# Mutating a nanobody against a Frankiaceae effector-associated domain

The target was an effector-associated domain-containing protein from Frankiaceae, possibly a single domain of it: MNLLSDRELAELARVYYQPFSVSQLLQRAGLDSSRQPVISGAYSSAMYWQAVNNYIGDSRDPDLRGRILNLARSDYPANSVFVRGVADAASGR

The starting binder was a 122-residue nanobody (VHH): QVQLQESGGGSVQAGGSLKLSCAASGRTLSSYVMGWFRQAPGQDREFVATIYRKGGTLYADSVKGRFTISRDNAKNTGYLQMNSLKPEDTAVYYCAANRGFWLSSTSRVDYWGQGTQVTVSS

Modelled complex:
């Protein structure tokens, strides 16, 4: 499974809701600022994360989901969604 | 060298539906992210919806749940199904395409259509 699940998207959008925090997480995951979403107008954190997930689906980087989840788990080691997400990505779920 | 031509615009009462089409020529749409923008009088063009090459979608919050973007690569055509239309949806709607990964900003659009008028009366 290559895409972030609905549960993973919701939790990422809740925790990384500020544009700077999303951008920094994505940069740590290997997406420099030139490759990150550019969304004009007023957009919600959920919309921004959906754009990221669409990029995962269009990209040829099979590990991007796993890298995002591992970094989120590292930032929030008690977060059950990120902990389970890391396990799911590692097992192909 | 892609040429985009919108069709399907018109006038409709609030609560009604319209389906816009965007026919492409010159090159196939299958290699592009495509989307729709709209512009009301006196306002900047605003993002409406995007469909990515592998079918992922993105919607502006103002249209989510009411509009559905789709594409038919065999017909080289994109679509915007607009349901539950409101007077604030009145605008010229533009089809857009680019080869990049992100089509939610006018600065990233490689090709624009000529626009089709949608008018929603109360």
């Amino acid at each position: 499974m290559n895409l972030l699940s609905d549960r993973e998207l919701a939790e990422l959008a809740r925790v990384y809701y500020q544009p700077f925090s999303v951008s920094q997480l994505l940069q740590r995951a290997g997406l420099d600022s030139s490759r990150q979403p550019v969304i004009s107008g007023a957009y919600s954190s959920a919309m921004y994360w959906q754009a990221v997930n669409n990029y995962i689906g269009d990209s040829r980087d099979p590990d991007l989901r796993g890298r995002i989840l591992n970094l989120a788990r590292s930032d929030y080691p008690a977060n059950s969604v990120f902990v389970r997400g890391v396990a799911d990505a590692a097992s192909g779920r | 060298q892609v040429q985009l031509q919108e069709s399907g615009g018109g006038s409709v009462q609030a609560g009604g539906s319209l389906k816009l089409s965007c026919a492409a020529s010159g090159r196939t749409l299958s290699s592009y992210v495509m989307g729709w923008f709209r512009q009301a009088p006196g306002q900047d063009r605003e993002f409406v919806a995007t469909i990515y090459r592998k079918g992922g979608t993105l919607y502006a919050d103002s249209v989510k749940g009411r509009f559905t973007i789709s594409r038919d690569n065999a017909k080289n055509t994109g679509y915007l199904q607009m349901n539950s239309l409101k007077p604030e949806d009145t605008a010229v709607y533009y089809c857009a395409a680019n080869r990049g990964f992100w089509l939610s900003s006018t600065s990233r659009v490689d090709y624009w259509g000529q626009g089709t008028q949608v008018t929603v009366s109360s």

The site comprised the target's helical face from M47 to D58 and the neighbouring stretch from S33 to S44, much of it loop. The binder's CDR2 lay along the helix near target N54 and D58, while CDR3 reached across to target R35 through V38. Numbering is sequential along each chain and follows no antibody scheme.

All structures and binding effects described here were computed rather than measured. Each mutant was built on and compared with the reference, meaning the best design up to that point.

## 1. R53->H and K54->T

In the binder's CDR2, R53 and K54 both hydrogen-bonded to target D58 through their backbones, and R53 also formed a salt bridge with it. Replacing them with histidine and threonine was expected to hurt binding badly. The mutant could not be placed reliably on the target. Removing both positive charges beside an aspartate may have been responsible, though the two mutations could not be separated.

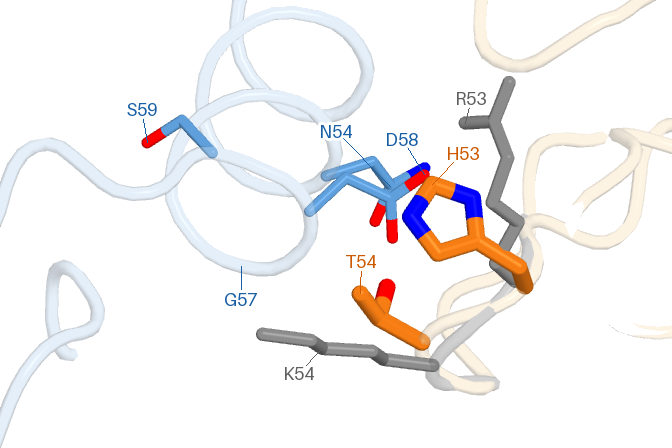
R53->H and K54->T laid onto the reference pose near target N54, G57, D58 and S59, with old side chains gray, new ones orange and target residues blue. Each close-up shows one of several predicted models, with close polar atoms joined by dashes; the text counts only contacts that most of the models share.

## 2. Y52->F

The binder's Y52, in CDR2, rested against target N54 and D58. Phenylalanine, which lacks only the hydroxyl, was expected to hurt severely, and no dependable pose emerged. The tyrosine had shown no hydrogen bond to the target, so its contacts did not explain the loss.

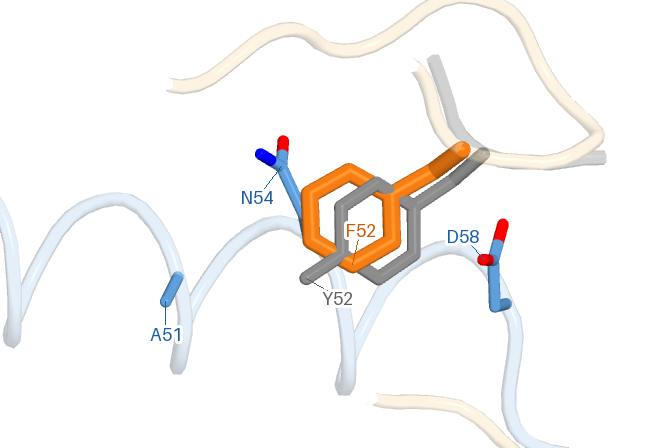
Y52->F beside target A51, N54 and D58.

## 3. R53->S

Serine replaced the binder arginine that paired with target D58. Predicted binding barely moved, and the reference stayed. S53 kept the backbone hydrogen bond and traded the salt bridge for an ordinary hydrogen bond to D58, suggesting that a neutral donor could serve here.

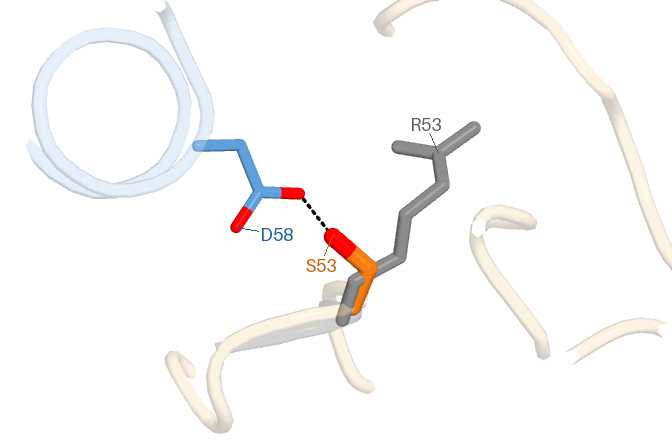
R53->S next to target D58.

## 4. R53->K and K54->R

The two basic binder residues that met target D58 exchanged identities. The swap was expected to help, and this mutant became the reference.

Both backbone bonds to D58 survived, although K53 lay against the aspartate without a salt bridge. R54 added a hydrogen bond to the backbone of target G57, and in CDR3, R108 gained one to the backbone of target Q36. These bonds may account for the gain, but neither mutation could be credited alone.

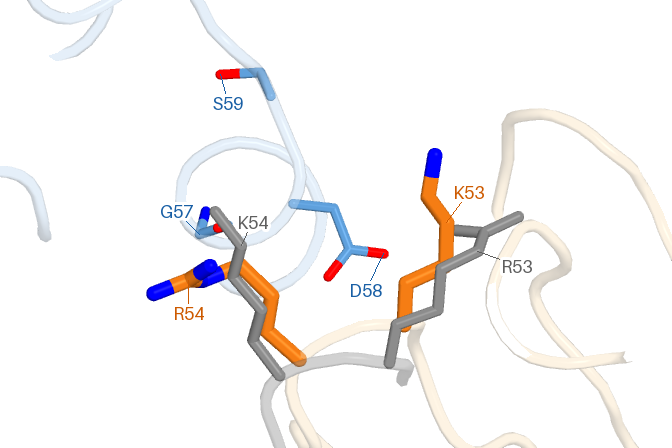
R53->K and K54->R near target G57, D58 and S59.

## 5. G56->R

The binder's G56, in CDR2, only grazed target N54. An arginine there was expected to hurt greatly, leaving no convincing model of the complex. Its long, charged side chain may have been hard to fit against the helix.

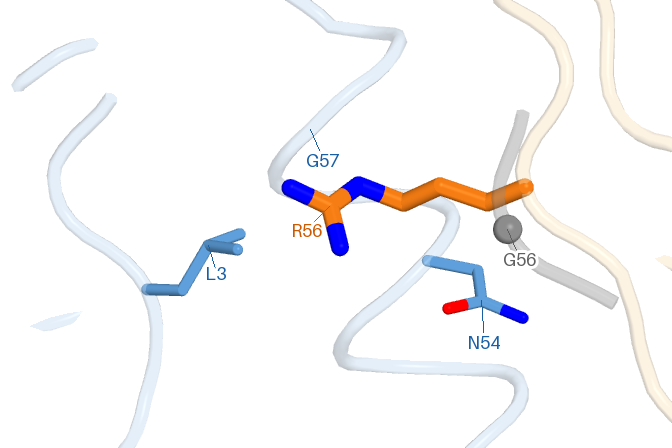
G56->R near target L3, N54 and G57.

## 6. W102->F

In the reference, the binder's CDR3 tryptophan sat against target P37 and A51. The smaller ring of phenylalanine was expected to make little difference and was not kept. F102 retained those contacts and also reached target V52 and Y55, so broader nonpolar contact apparently offered no net advantage.

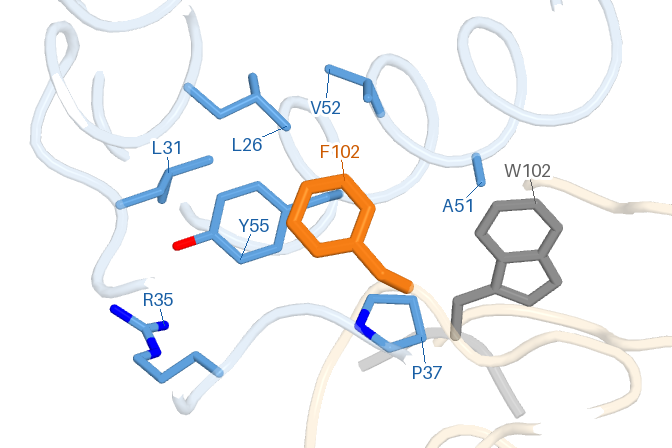
W102->F among target R35, P37, A51, V52 and Y55.

## 7. W102->Q

The same tryptophan, between target P37 and A51, was changed to glutamine. This mutation was expected to help greatly and was carried into the reference.

Q102 hydrogen-bonded to the backbones of target R35 and A51 while lying against R35 and P37, and binder S105 gained a hydrogen bond to target S40. The pocket probably rewarded a slender side chain whose amide could satisfy backbone groups on both sides, which a phenyl ring cannot do.

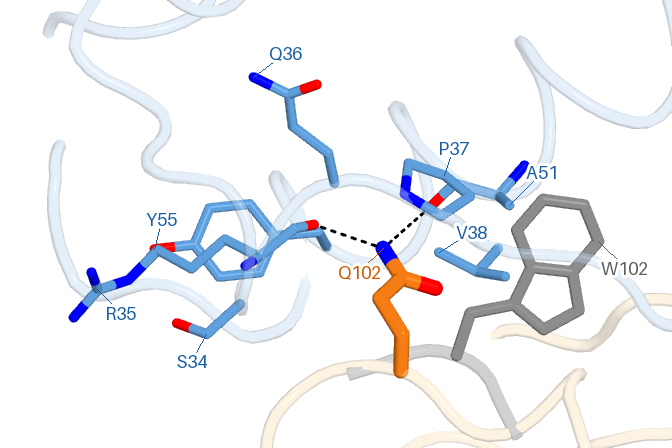
W102->Q among target R35, Q36, P37, A51 and Y55.

## 8. G56->R

Arginine again replaced the binder glycine at the edge of target N54, now with Q102 present. Once more, the mutation was expected to hurt badly.

R56 touched target L3 and N54 and hydrogen-bonded to the latter. However, binder R54 lost its packing against target D58, Q102 its bond to target A51, and S105 its bond to target S40. Accommodating the arginine seems to have disturbed both loops.

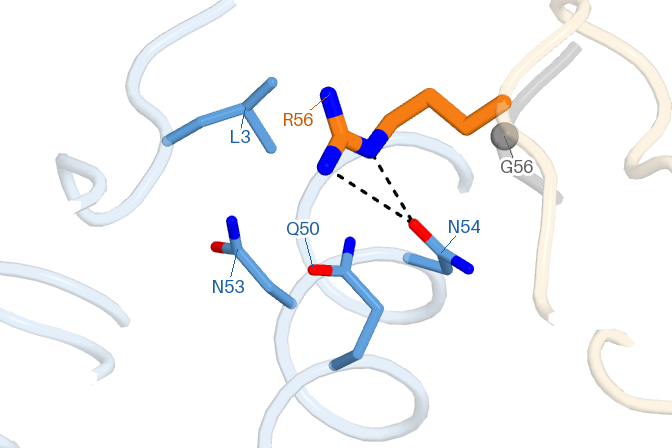
G56->R beside target L3, Q50, N53 and N54.

## 9. V33->L

The binder's V33, in CDR1, made only glancing contact with target D58. Lengthening it to leucine was expected to help, giving a new reference. L33 touched D58 just as lightly, so target contacts did not explain the gain. The larger side chain might have supported the neighbouring binder loops.

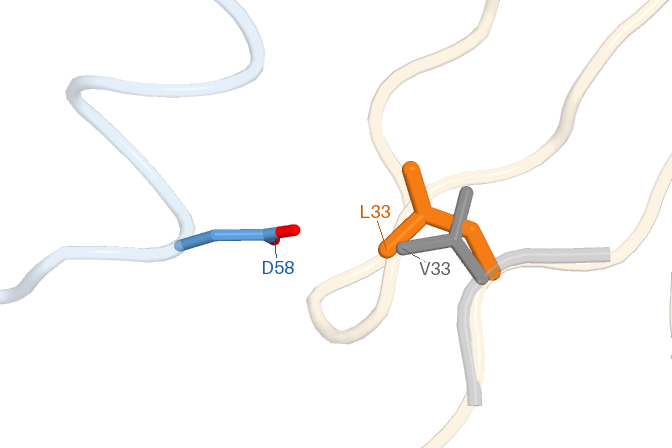
V33->L near target D58.

## 10. Y52->F

Binder Y52, still against target N54 and D58, lost its hydroxyl in the updated reference. This time the mutation was expected neither to help nor to hurt, and tyrosine was retained. F52 made the same contacts, suggesting that the ring sufficed here. The contrast with mutant 2 showed how much a prediction could depend on the surrounding sequence.

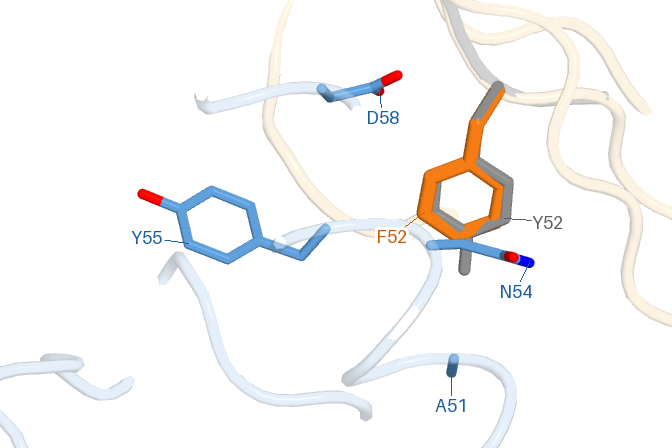
Y52->F alongside target A51, N54, Y55 and D58.

## 11. F101->D

The binder's F101, in CDR3, lay against target S34, R35 and Y55. With aspartate in its place, predicted binding was essentially unchanged, so the reference stood.

D101 formed a salt bridge with R35 and still touched Y55, but lost S34. Binder Q102 left target Q36, while framework residues F47 and D61 gained contact with target I39 and M47, respectively. The charge pair may simply have compensated for the missing ring.

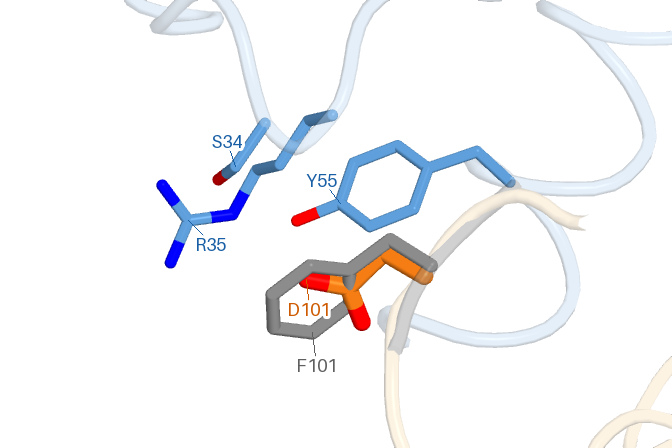
F101->D beside target S34, R35 and Y55.

## 12. Y59->L

At the end of the binder's CDR2, Y59 just brushed target M47. No real effect was expected from leucine, which was not adopted. L59 remained equally peripheral, consistent with a position that contributed little directly.

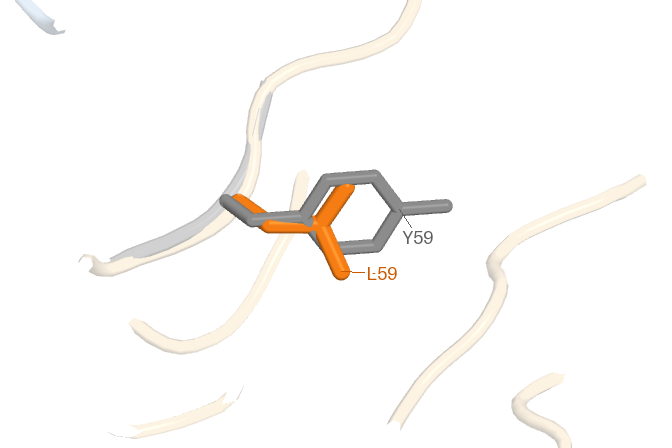
Y59->L, with no target residue close enough to be drawn.

## 13. G56->N

Asparagine replaced the binder glycine that skimmed target N54. The prediction was about level with the reference, which kept its glycine. N56 settled against N54 without the losses seen with arginine. Asparagine is shorter, uncharged and comfortable in many turn conformations that glycine adopts, any of which might explain the tolerance.

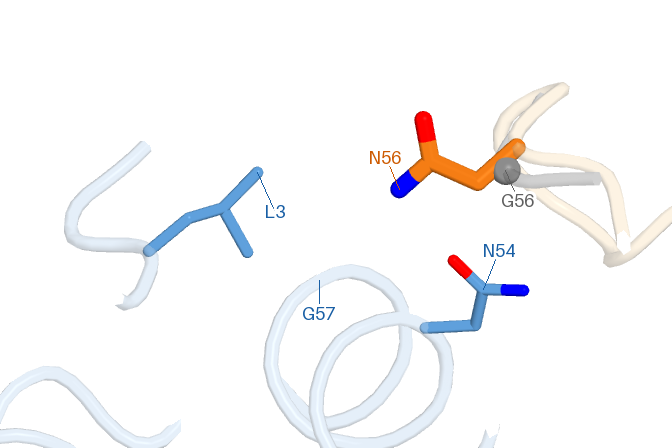
G56->N near target L3, N54 and G57.

## 14. Q102->V

Binder Q102 hydrogen-bonded to the backbones of target R35 and A51, and touched both residues as well as Q36 and P37. Valine was expected to hurt.

V102 contacted only R35 and P37, and the hydrogen bonds were gone. Binder F101 also lost target S34, and R108 its bond to target Q36, despite new framework contacts with target I39 and M47. A short, nonpolar side chain presumably could not bridge the pocket.

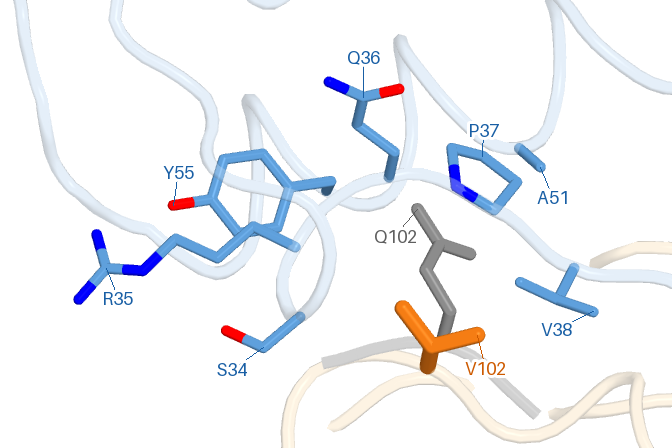
Q102->V among target R35, Q36, P37, A51 and Y55.

## 15. Y52->V

The binder's aromatic ring against target N54 and D58 gave way to a small, branched side chain. The change was expected to hurt considerably.

Valine still touched both residues, but binder K53 lost its packing against D58, and F101 shifted from target S34 and R35 toward target D58 and S59. The ring may therefore have helped hold CDR2 and CDR3 in position.

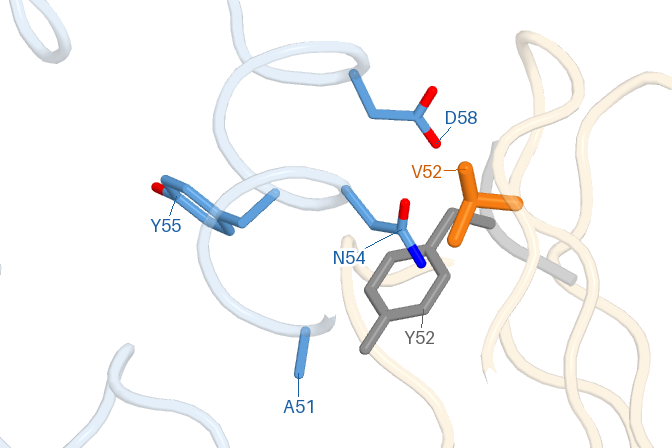
Y52->V beside target A51, N54, Y55 and D58.

## 16. R54->H

Binder R54 hydrogen-bonded to the backbone of target G57 and, through its own backbone, to target D58. It also sat near the like charge of target R60. Histidine was expected to leave binding much the same and was not carried forward.

H54 kept the backbone bond to D58, made a further bond to it, and touched target M1, N54 and G57. These gains, with relief from R60, may have balanced the lost bond to G57.

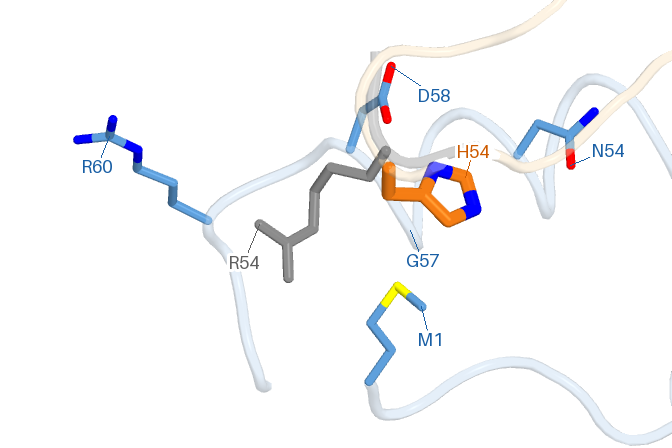
R54->H among target M1, N54, G57, D58 and R60.

## 17. Y32->L and T106->S

Neither Y32 in the binder's CDR1 nor T106 in its CDR3 touched the target consistently. Together, leucine and serine had no appreciable predicted effect, and neither was kept. Both new residues also lacked steady contacts, which probably explained the indifference.

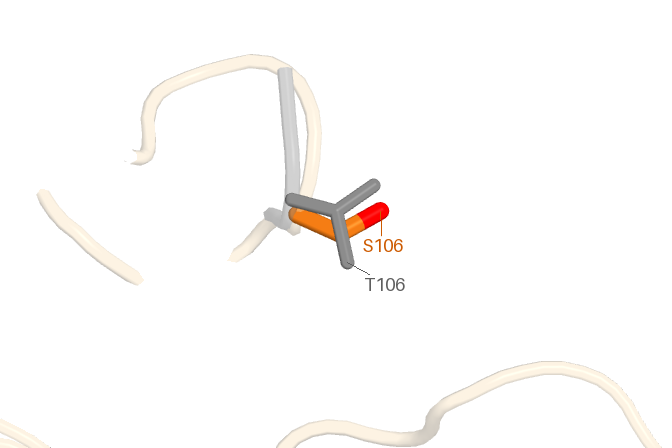
T106->S, with no target residue near enough to be shown.

## 18. T57->L

The binder's T57, in CDR2, hydrogen-bonded to target N54 through its backbone. Leucine was expected to be neutral, leaving the reference in place. L57 preserved the bond, as was reasonable for an interaction that did not use the side chain.

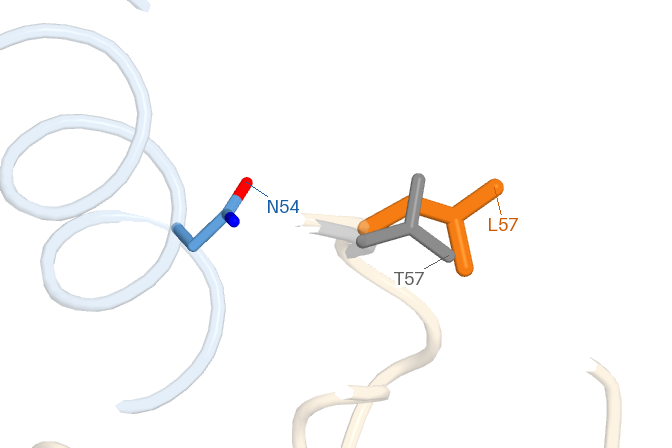
T57->L next to target N54.

## 19. Y52->L

Leucine replaced binder Y52 against target N54 and D58. This mutant was expected to hurt binding sharply, and it yielded no trustworthy pose. Taken with valine, it suggested that hydrophobicity alone could not substitute for a flat aromatic ring.

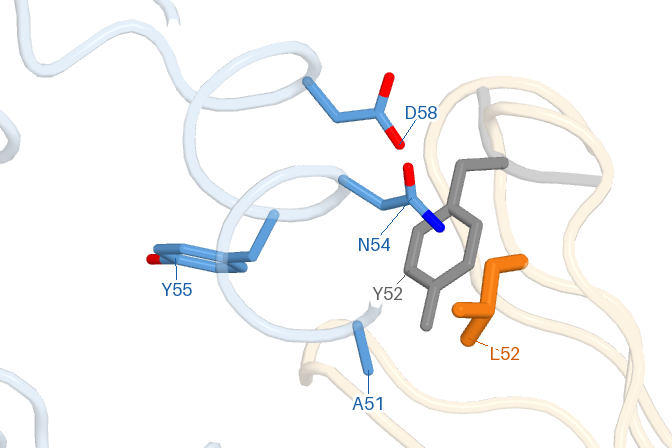
Y52->L near target A51, N54, Y55 and D58.

## The final design

The best design was mutant 9, carrying V33->L, R53->K, K54->R and W102->Q: QVQLQESGGGSVQAGGSLKLSCAASGRTLSSYLMGWFRQAPGQDREFVATIYKRGGTLYADSVKGRFTISRDNAKNTGYLQMNSLKPEDTAVYYCAANRGFQLSSTSRVDYWGQGTQVTVSS

It was predicted to bind far better than the starting nanobody, with a confidently modelled interface.

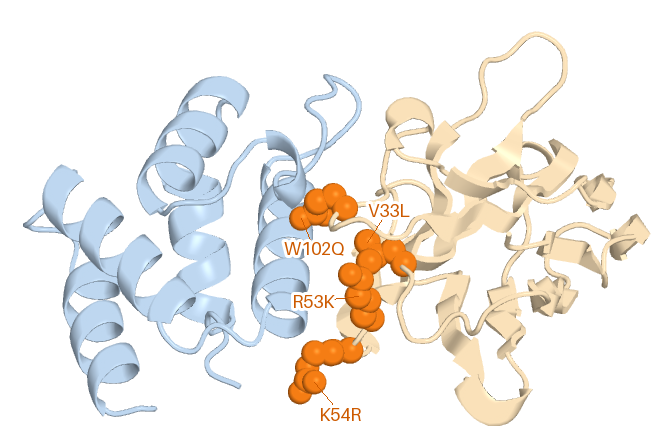
The final complex, with the target pale blue, the binder pale orange and the side chains that differ from the start as orange spheres.

## What the target wanted

The clearest predicted preference was for glutamine at binder position 102, bonding to the backbones of target R35 and A51. Tryptophan, phenylalanine and valine all fell short. Nearby, binder position 101 accepted either phenylalanine or aspartate against target R35 and Y55.

At target N54 and D58, the predictions favored an aromatic residue at binder position 52, with tyrosine safer than phenylalanine. Binder positions 53, 54 and 57 supplied backbone hydrogen bonds and allowed some side-chain variation. The K53 and R54 pair was favored, and a salt bridge to D58 appeared dispensable. Leucine was preferred to valine at binder position 33, for reasons the contacts did not reveal.

The rest of the modelled interface was never mutated. It included binder F47 and L58 against target M47, D61 bonding to target S44, S104 to target Y43, and R108 to the backbones of target S33, S34 and Q36.

In the binder, the predictions argued against valine or leucine at 52, the H53 and T54 combination, and arginine at 56, where glycine or asparagine fitted. Overall, they favored polar groups that met the target's backbone, provided the existing contacts of CDR2 and CDR3 were preserved.